The starting design was an 86-residue helical minibinder for an SCP2 sterol-binding domain-containing protein from Lichenicola. All structures and outcomes here came from computation, and none was measured at the bench.

Target: MSETQEIIEAIKEKSQLLSTLGHRVRIDLKDAGSILIDATEPDVAVTEADEDTEAETIITLSSENMQKLLSGKLNAMWAYTLGQLKIEGSQGVALKLSSLLKD

Starting design: SGLTEEQILERLFQDLVRIARRVLAGSLDVEEYRRIVEELMRLAKEYGRMLGDPEFAANVVMDSAKSMAKDDPGLARVLEEVVREQ

A model of the two together, with the target as the first chain:
């Protein structure tokens, strides 16, 4: 299983929490693939994507840092401040997503 | 209401980033640096409460202390002291 697919499965475990997000977010893993989280409908979709997949907000980071966010070992605000995480679009949506993923 | 939860969190995030950059810049004045760190702690506590994460502020400030320890252990100690005074 690729690192991208491992991360997709970890995010899917939080699908019920993600239903409150209300937005489309693409996560671009610098060293791996892209992931689309589509929470615009109650039935949240977490799928493999590419850099051409449209989303309101795009979060870019390494797969290692994504794993740290999921496990609570990296704080999203600090990662952004240090340049380890890049946000295109809404910082508020990105923050809400990172909070939902931490649990 | 005037602001959604998302808008409130976004504004708070911008304030946190602004103060976090001041913490990373360091200071030659330890008393000034302490005030900057206390402001970060206050904003981070508010953010953590809104997200239901009571450990958010302590984690942010301790991560800063670990980063700072290599280059300025005196400032890293200030960060640690602020966390401990919780």
């Amino acid at each position: 299983m690729s690192e991208t697919q491992e991360i997709i499965e970890a995010i899917k475990e939080k699908s019920q929490l993600l239903s409150t997000l209300g937005h489309r977010v693409r996560i671009d893993l610098k060293d791996a693939g892209s992931i689309l989280i589509d929470a615009t409908e109650p039935d949240v979709a977490v799928t493999e994507a590419d850099e051409d997949t449209e989303a309101e907000t795009i979060i870019t980071l390494s797969s290692e840092n994504m794993q740290k966010l999921l496990s609570g070992k990296l704080n999203a605000m600090w990662a952004y401040t240090l340049g380890q995480l890049k946000i295109e679009g809404s910082q508020g949506v990105a923050l809400k997503l990172s909070s939902l993923l931490k649990d | 209401s005037g602001l959604t939860e998302e808008q409130i969190l976004e504004r708070l995030f911008q304030d946190l980033v602004r103060i976090a950059r001041r913490v990373l810049a360091g200071s030659l004045d330890v008393e000034e640096y302490r005030r900057i760190v206390e402001e970060l702690m206050r904003l981070a506590k508010e953010y953590g409460r809104m997200l239901g994460d009571p450990e958010f502020a302590a984690n942010v400030v301790m991560d800063s202390a670990k980063s700072m320890a290599k280059d300025d252990p005196g400032l890293a100690r200030v960060l640690e002291e602020v966390v401990r005074e919780q």

The binder's first helix laid Phe13, Val17, Ala20 and Leu24 along a hydrophobic target surface formed by Met77, Trp78, Tyr80 and Leu95. Its third helix added Val60 and Ser64 near target Trp78. Binder Tyr47 and Leu51 met target Leu95 and Ser99, and binder Asp53 paired with target Lys102. Each mutant changed the template, the best design so far, which was initially this one.

## Mutant 1

Ser67Ala and Ala76Leu altered binder residues in helices 3 and 4, neither in steady contact with the target. The result was a predicted loss, with no reliable docked position. The contacts offered no explanation.

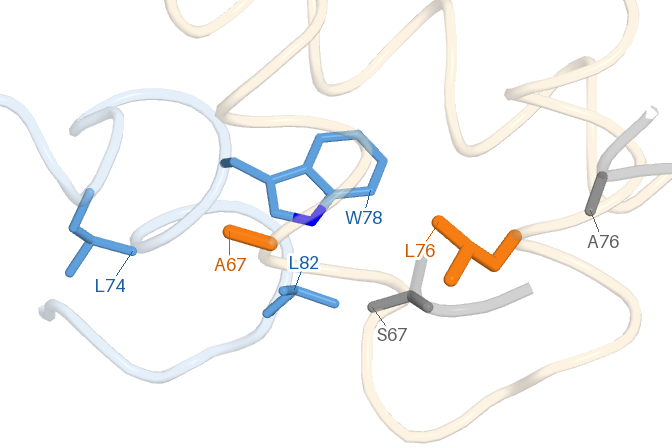
Ser67Ala and Ala76Leu overlaid on the template near target Leu74, Trp78 and Leu82, with old side chains gray, new ones orange and target residues blue. These views use one predicted model apiece and draw its polar contacts as dashes; the text goes by what most predictions agree on, which may be fewer bonds.

## Mutant 2

Leu9Ile and Gln14Glu in helix 1 accompanied Tyr47Gln in helix 2. Leu9 had no steady partner, Gln14 grazed target Gln91, and Tyr47 rested on target Leu95. This was a poorer predicted binder that could not be placed confidently. Removing the aromatic cover from Leu95 may have contributed.

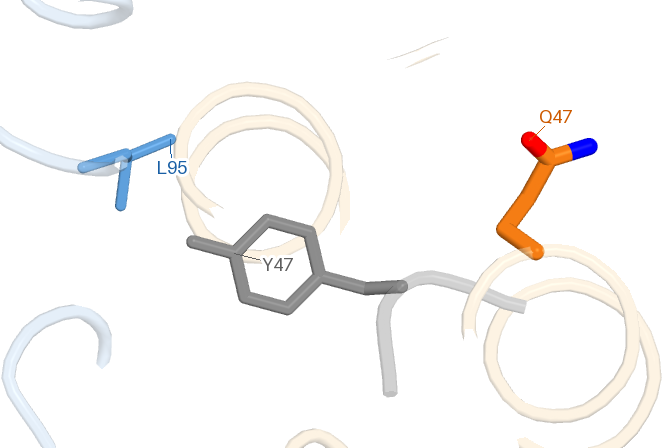
Tyr47Gln overlaid on the template beside target Leu95.

## Mutant 3

Glu10Gln neutralized a helix 1 residue that brushed target Ser90, Gln91 and Gly92, while Val60Trp enlarged a helix 3 residue lying against target Met77 and Trp78. A predicted loss followed, and the docking became uncertain. Tryptophan may have been too bulky for the valine's space.

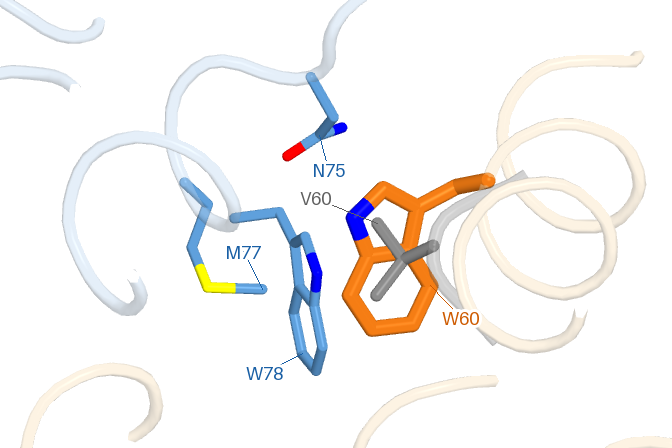
Val60Trp overlaid on the template near target Asn75, Met77 and Trp78.

## Mutant 4

Glu10Gln returned with Phe13Arg, replacing a ring nestled among target Met77, Tyr80, Gln91 and Leu95. The pair made a poorer predicted binder with no settled orientation. Burying a charge in this largely nonpolar site was probably costly.

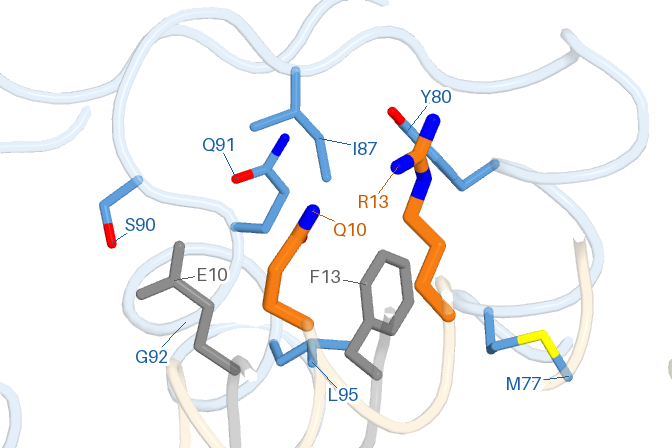
Phe13Arg and Glu10Gln overlaid on the template near target Met77, Tyr80, Gln91 and Leu95.

## Mutant 5

Ala20Glu and Leu24Glu put acids late in helix 1, where Ala20 touched target Met77 and Trp78 and Leu24 touched Trp78. The outcome was a predicted loss, without a dependable model of the complex. These hydrophobic neighbors likely offered the carboxylates little in return for shedding water.

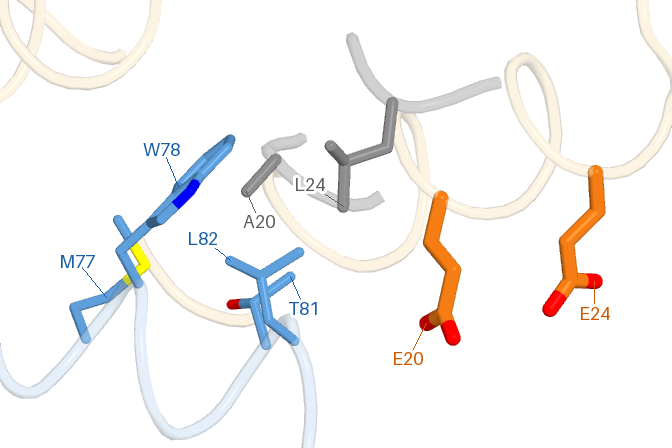
Ala20Glu and Leu24Glu overlaid on the template near target Met77, Trp78, Thr81 and Leu82.

## Mutant 6

Glu5Tyr and Leu24Phe in helix 1 came with Asp53Ser in a loop. Glu5 had skimmed target Lys96, Leu24 had leaned on target Trp78, and Asp53 had formed a salt bridge with target Lys102. Together they gave a large predicted gain and became the template.

Tyr5 lay against Lys96, Phe24 reached target Leu82, and Ser53 had no steady partner. Binder Glu6 gained target His23 and a salt bridge to Lys96, and binder Leu9 met target Gly92. Binder Tyr47, Val60 and Ser64 lost their respective contacts with Leu95, Met77 and Trp78. The binder seemed to have shifted to use more of helix 1, though no single change could be credited.

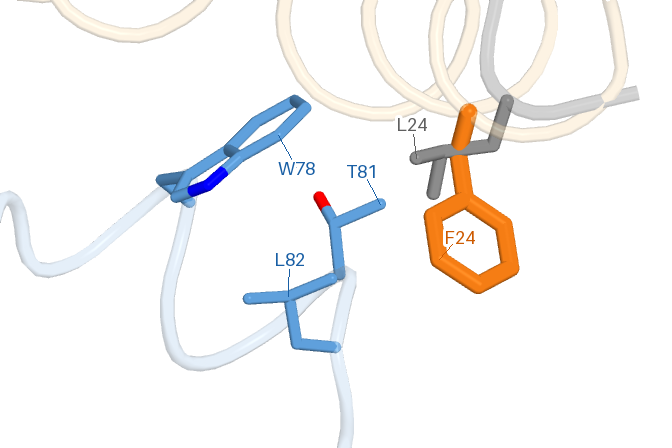
Leu24Phe beside target Trp78, Thr81 and Leu82.

## Mutant 7

Val23Trp enlarged a helix 1 residue just within reach of target Trp78, and Asp63Tyr replaced a helix 3 acid resting against target Lys102. This was a much poorer predicted binder. Binder Trp23 did meet Trp78, while Tyr63 touched target Asn75 and Lys102 and hydrogen-bonded to the target backbone at Gly72 and Leu74. However, binder Ala20 lost Met77 and Trp78, and binder Lys70 lost Trp78. The added bulk may have pried apart the central packing.

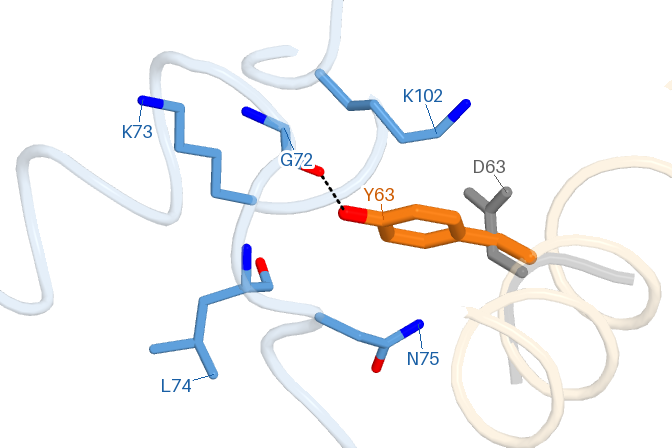
Asp63Tyr near target Gly72, Leu74, Asn75 and Lys102.

## Mutant 8

Glu10Phe, Phe24Leu and Ser67Asp changed residues touching target Gln91, Leu82 and Trp78, respectively. A large predicted loss resulted, and the placement was unreliable. A shorter reach toward Leu82 or a charge against the Trp78 ring could have been responsible, but neither was tested alone.

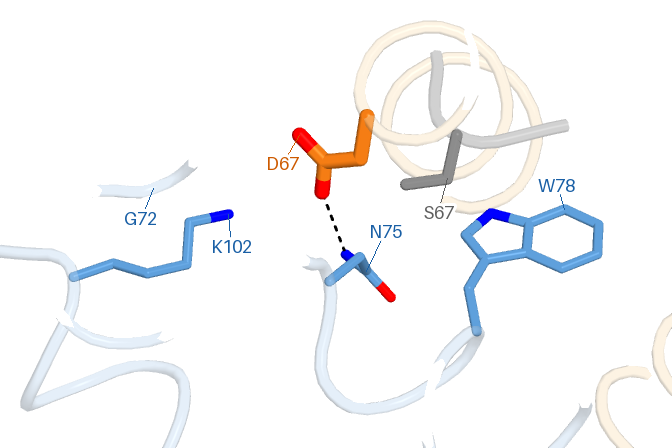
Ser67Asp near target Gly72, Asn75, Trp78 and Lys102.

## Mutant 9

Glu6Lys, Glu10Ile and Phe13Tyr all fell in helix 1. Glu6 had hydrogen-bonded to target His23, touched Val93 and paired with Lys96. Glu10 lay on target Gln91, and Phe13 sat among target Met77, Tyr80, Ile87, Gln91 and Leu95. The mutant was a far poorer predicted binder, with no convincing docking. Lys6 may have repelled Lys96, and the tyrosine hydroxyl may have suited the nonpolar pocket badly.

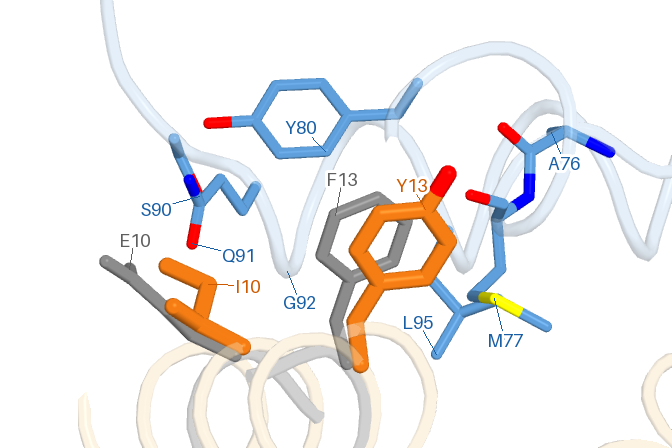
Phe13Tyr and Glu10Ile overlaid on the template near target Met77, Tyr80, Gln91 and Leu95.

## Mutant 10

Leu9Gly, Ala20Val and Lys70Phe came next. Leu9 had covered target Gly92, Leu95 and Lys96, Ala20 had fitted against target Met77, Trp78 and Thr81, and Lys70 had rested on Trp78. The predicted loss was large and left the binder's position in doubt. Glycine removes packing surface and destabilizes helices, while branched valine may have crowded the alanine's site.

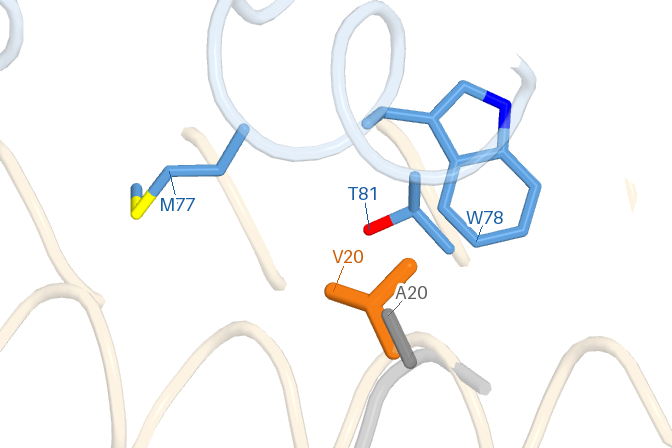
Ala20Val beside target Met77, Trp78 and Thr81.

## Mutant 11

Tyr5Glu restored the original acid opposite target Lys96, and Ser67Ala removed a hydroxyl beside target Trp78. This better predicted binder became the template, keeping Phe24 and Ser53.

Glu5 formed a salt bridge with Lys96 as binder Glu6 gave up its own. Ala67 touched target Asn75 and Trp78, binder Val17 regained target Met77, and binder Lys70 left Trp78. Charge pairing and a small, helix-favoring side chain were both plausible benefits. Ser67Ala had also appeared in mutant 1, so its value may depend on the surrounding sequence.

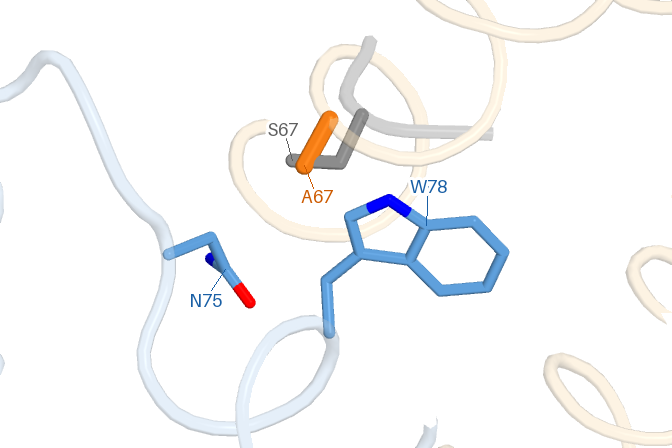
Ser67Ala beside target Asn75 and Trp78.

## Mutant 12

Glu5Pro replaced the partner of target Lys96, and Glu10Arg reversed a charge beside target Gln91. The combination brought a large predicted loss and no trustworthy arrangement. Proline could not keep the salt bridge and might have disturbed the start of helix 1.

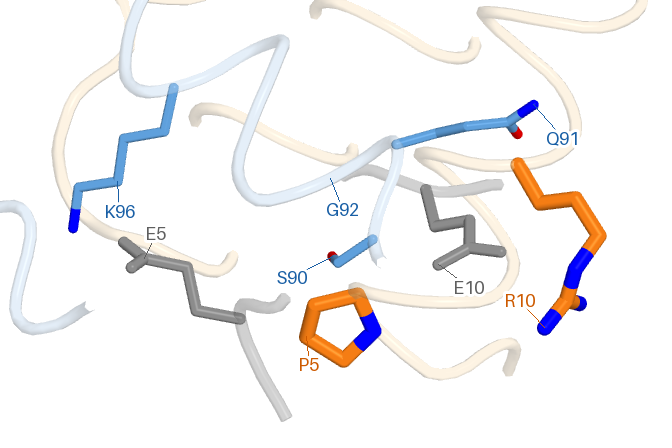
Glu10Arg and Glu5Pro overlaid on the template near target Ser90, Gln91, Gly92 and Lys96.

## Mutant 13

Glu10Lys altered the same contact with Gln91, while Asp71Ser shortened a helix 3 residue hydrogen-bonded to target Trp78. Predicted binding was essentially unchanged, and the template stayed. Lys10 only brushed target Gln91 and Gly92, and Ser71 touched Trp78 without the hydrogen bond. Neither acid appeared essential, suggesting that earlier losses involving position 10 owed much to the accompanying changes.

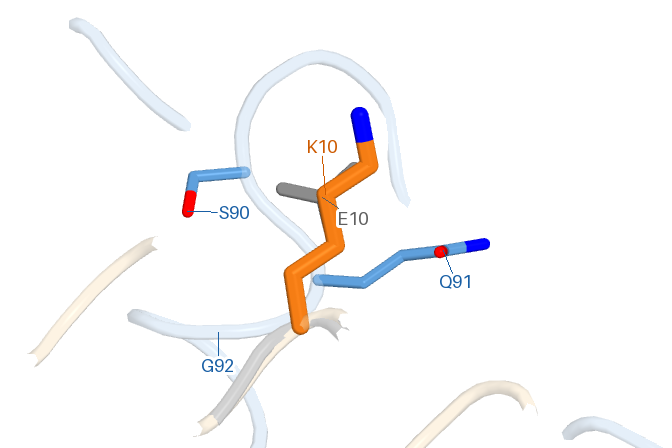
Glu10Lys near target Ser90, Gln91 and Gly92.

## Mutant 14

Glu6Met replaced an acid lying on target Val93, and Ala20Lys lengthened the small residue against target Met77, Trp78 and Thr81. This made a much poorer predicted binder. Met6 touched target His23 and Val93, and Lys20 hydrogen-bonded to target Asn75 while retaining Met77 and Trp78. Yet binder Glu5, Val17 and Phe24 lost packing with Lys96, Met77 and Trp78, respectively. Lysine may have lifted helix 1, consistent with the losses whenever position 20 grew.

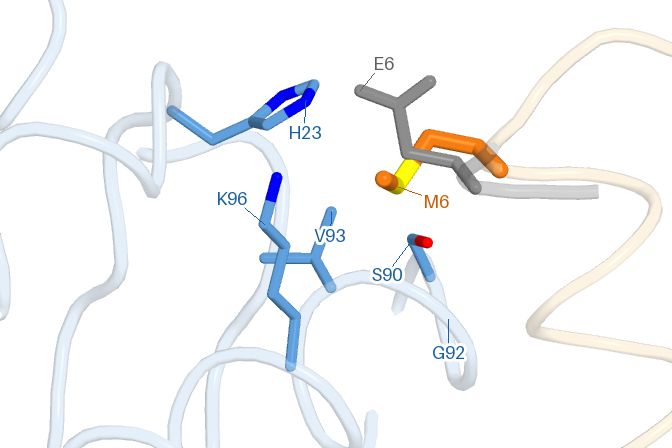
Glu6Met near target His23, Val93 and Lys96.

## Mutant 15

Gln14Asn shortened a side chain hydrogen-bonded to target Gln91, and Leu16Asp put an acid where leucine met target Met77. The predicted loss was large. Asn14 made no steady contact, Asp16 remained against Met77, and binder Glu5 and Glu10 lost packing with target Lys96 and Gln91. Asparagine was probably too short, and aspartate a poor neighbor for methionine.

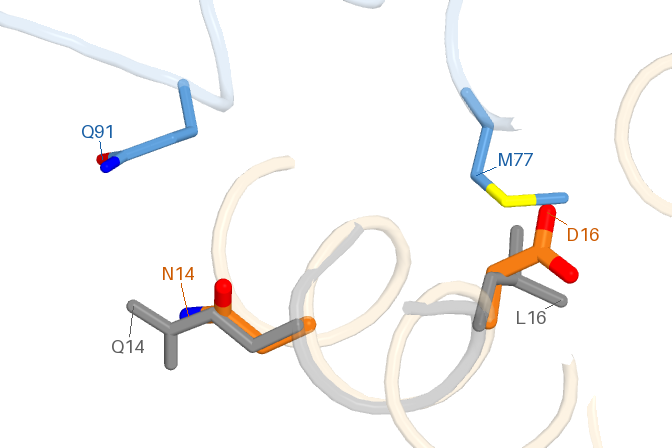
Leu16Asp and Gln14Asn beside target Met77 and Gln91.

## Mutant 16

Leu16Lys changed that contact with Met77, and Asp63Lys replaced an acid now salt-bridged to target Lys102. The mutant proved a far poorer predicted binder and could not be docked with confidence. Likely causes were another charge beside Met77 and repulsion from Lys102.

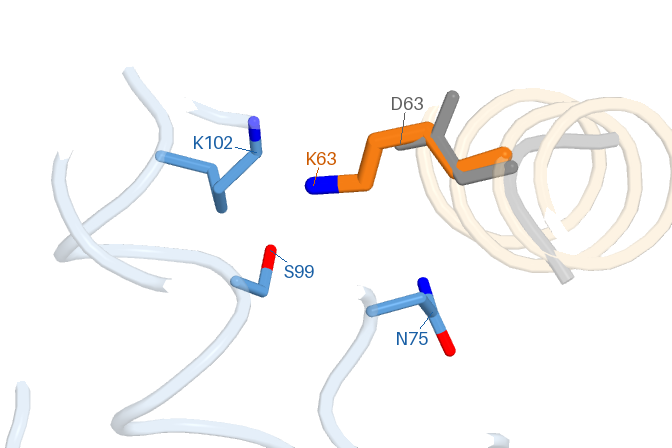
Asp63Lys near target Asn75, Ser99 and Lys102.

## What the predictions favor

The best design was mutant 11, carrying Leu24Phe, Asp53Ser and Ser67Ala. It was a far better predicted binder than the starting design, with a confidently modelled interface.

Final design: SGLTEEQILERLFQDLVRIARRVFAGSLDVEEYRRIVEELMRLAKEYGRMLGSPEFAANVVMDSAKAMAKDDPGLARVLEEVVREQ

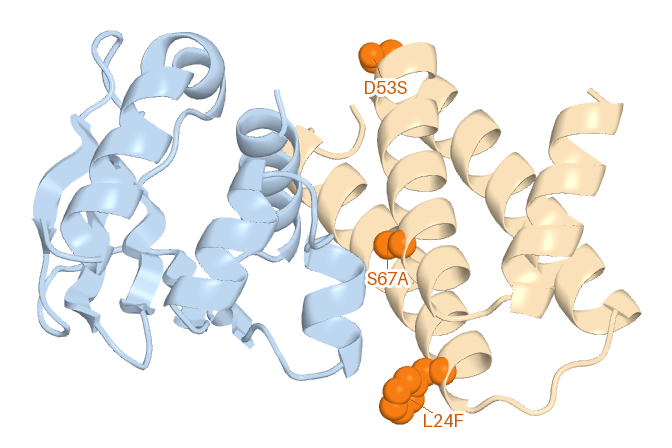
The final complex, with the target pale blue, the binder pale orange and side chains differing from the start as orange spheres.

Because changes always came in groups, each preference was an inference. The predictions favored a hydrophobic face on binder helix 1: Phe13 in the pocket around target Met77, Tyr80 and Leu95, flanked by Leu9, Leu12, Leu16 and Val17, with Phe24 reaching target Trp78 and Leu82. Small side chains suited binder positions 20 and 67, beside Trp78.

At the edges, they favored binder acids at positions 5 and 63 facing target Lys96 and Lys102, and a Gln14 long enough to hydrogen-bond with target Gln91. Binder positions 10 and 71 seemed more tolerant. The features to avoid were charges against the hydrophobic patch, lysines facing the target's lysines, glycine or proline in helix 1, and bulk that added contacts while displacing the packing around Met77 and Trp78.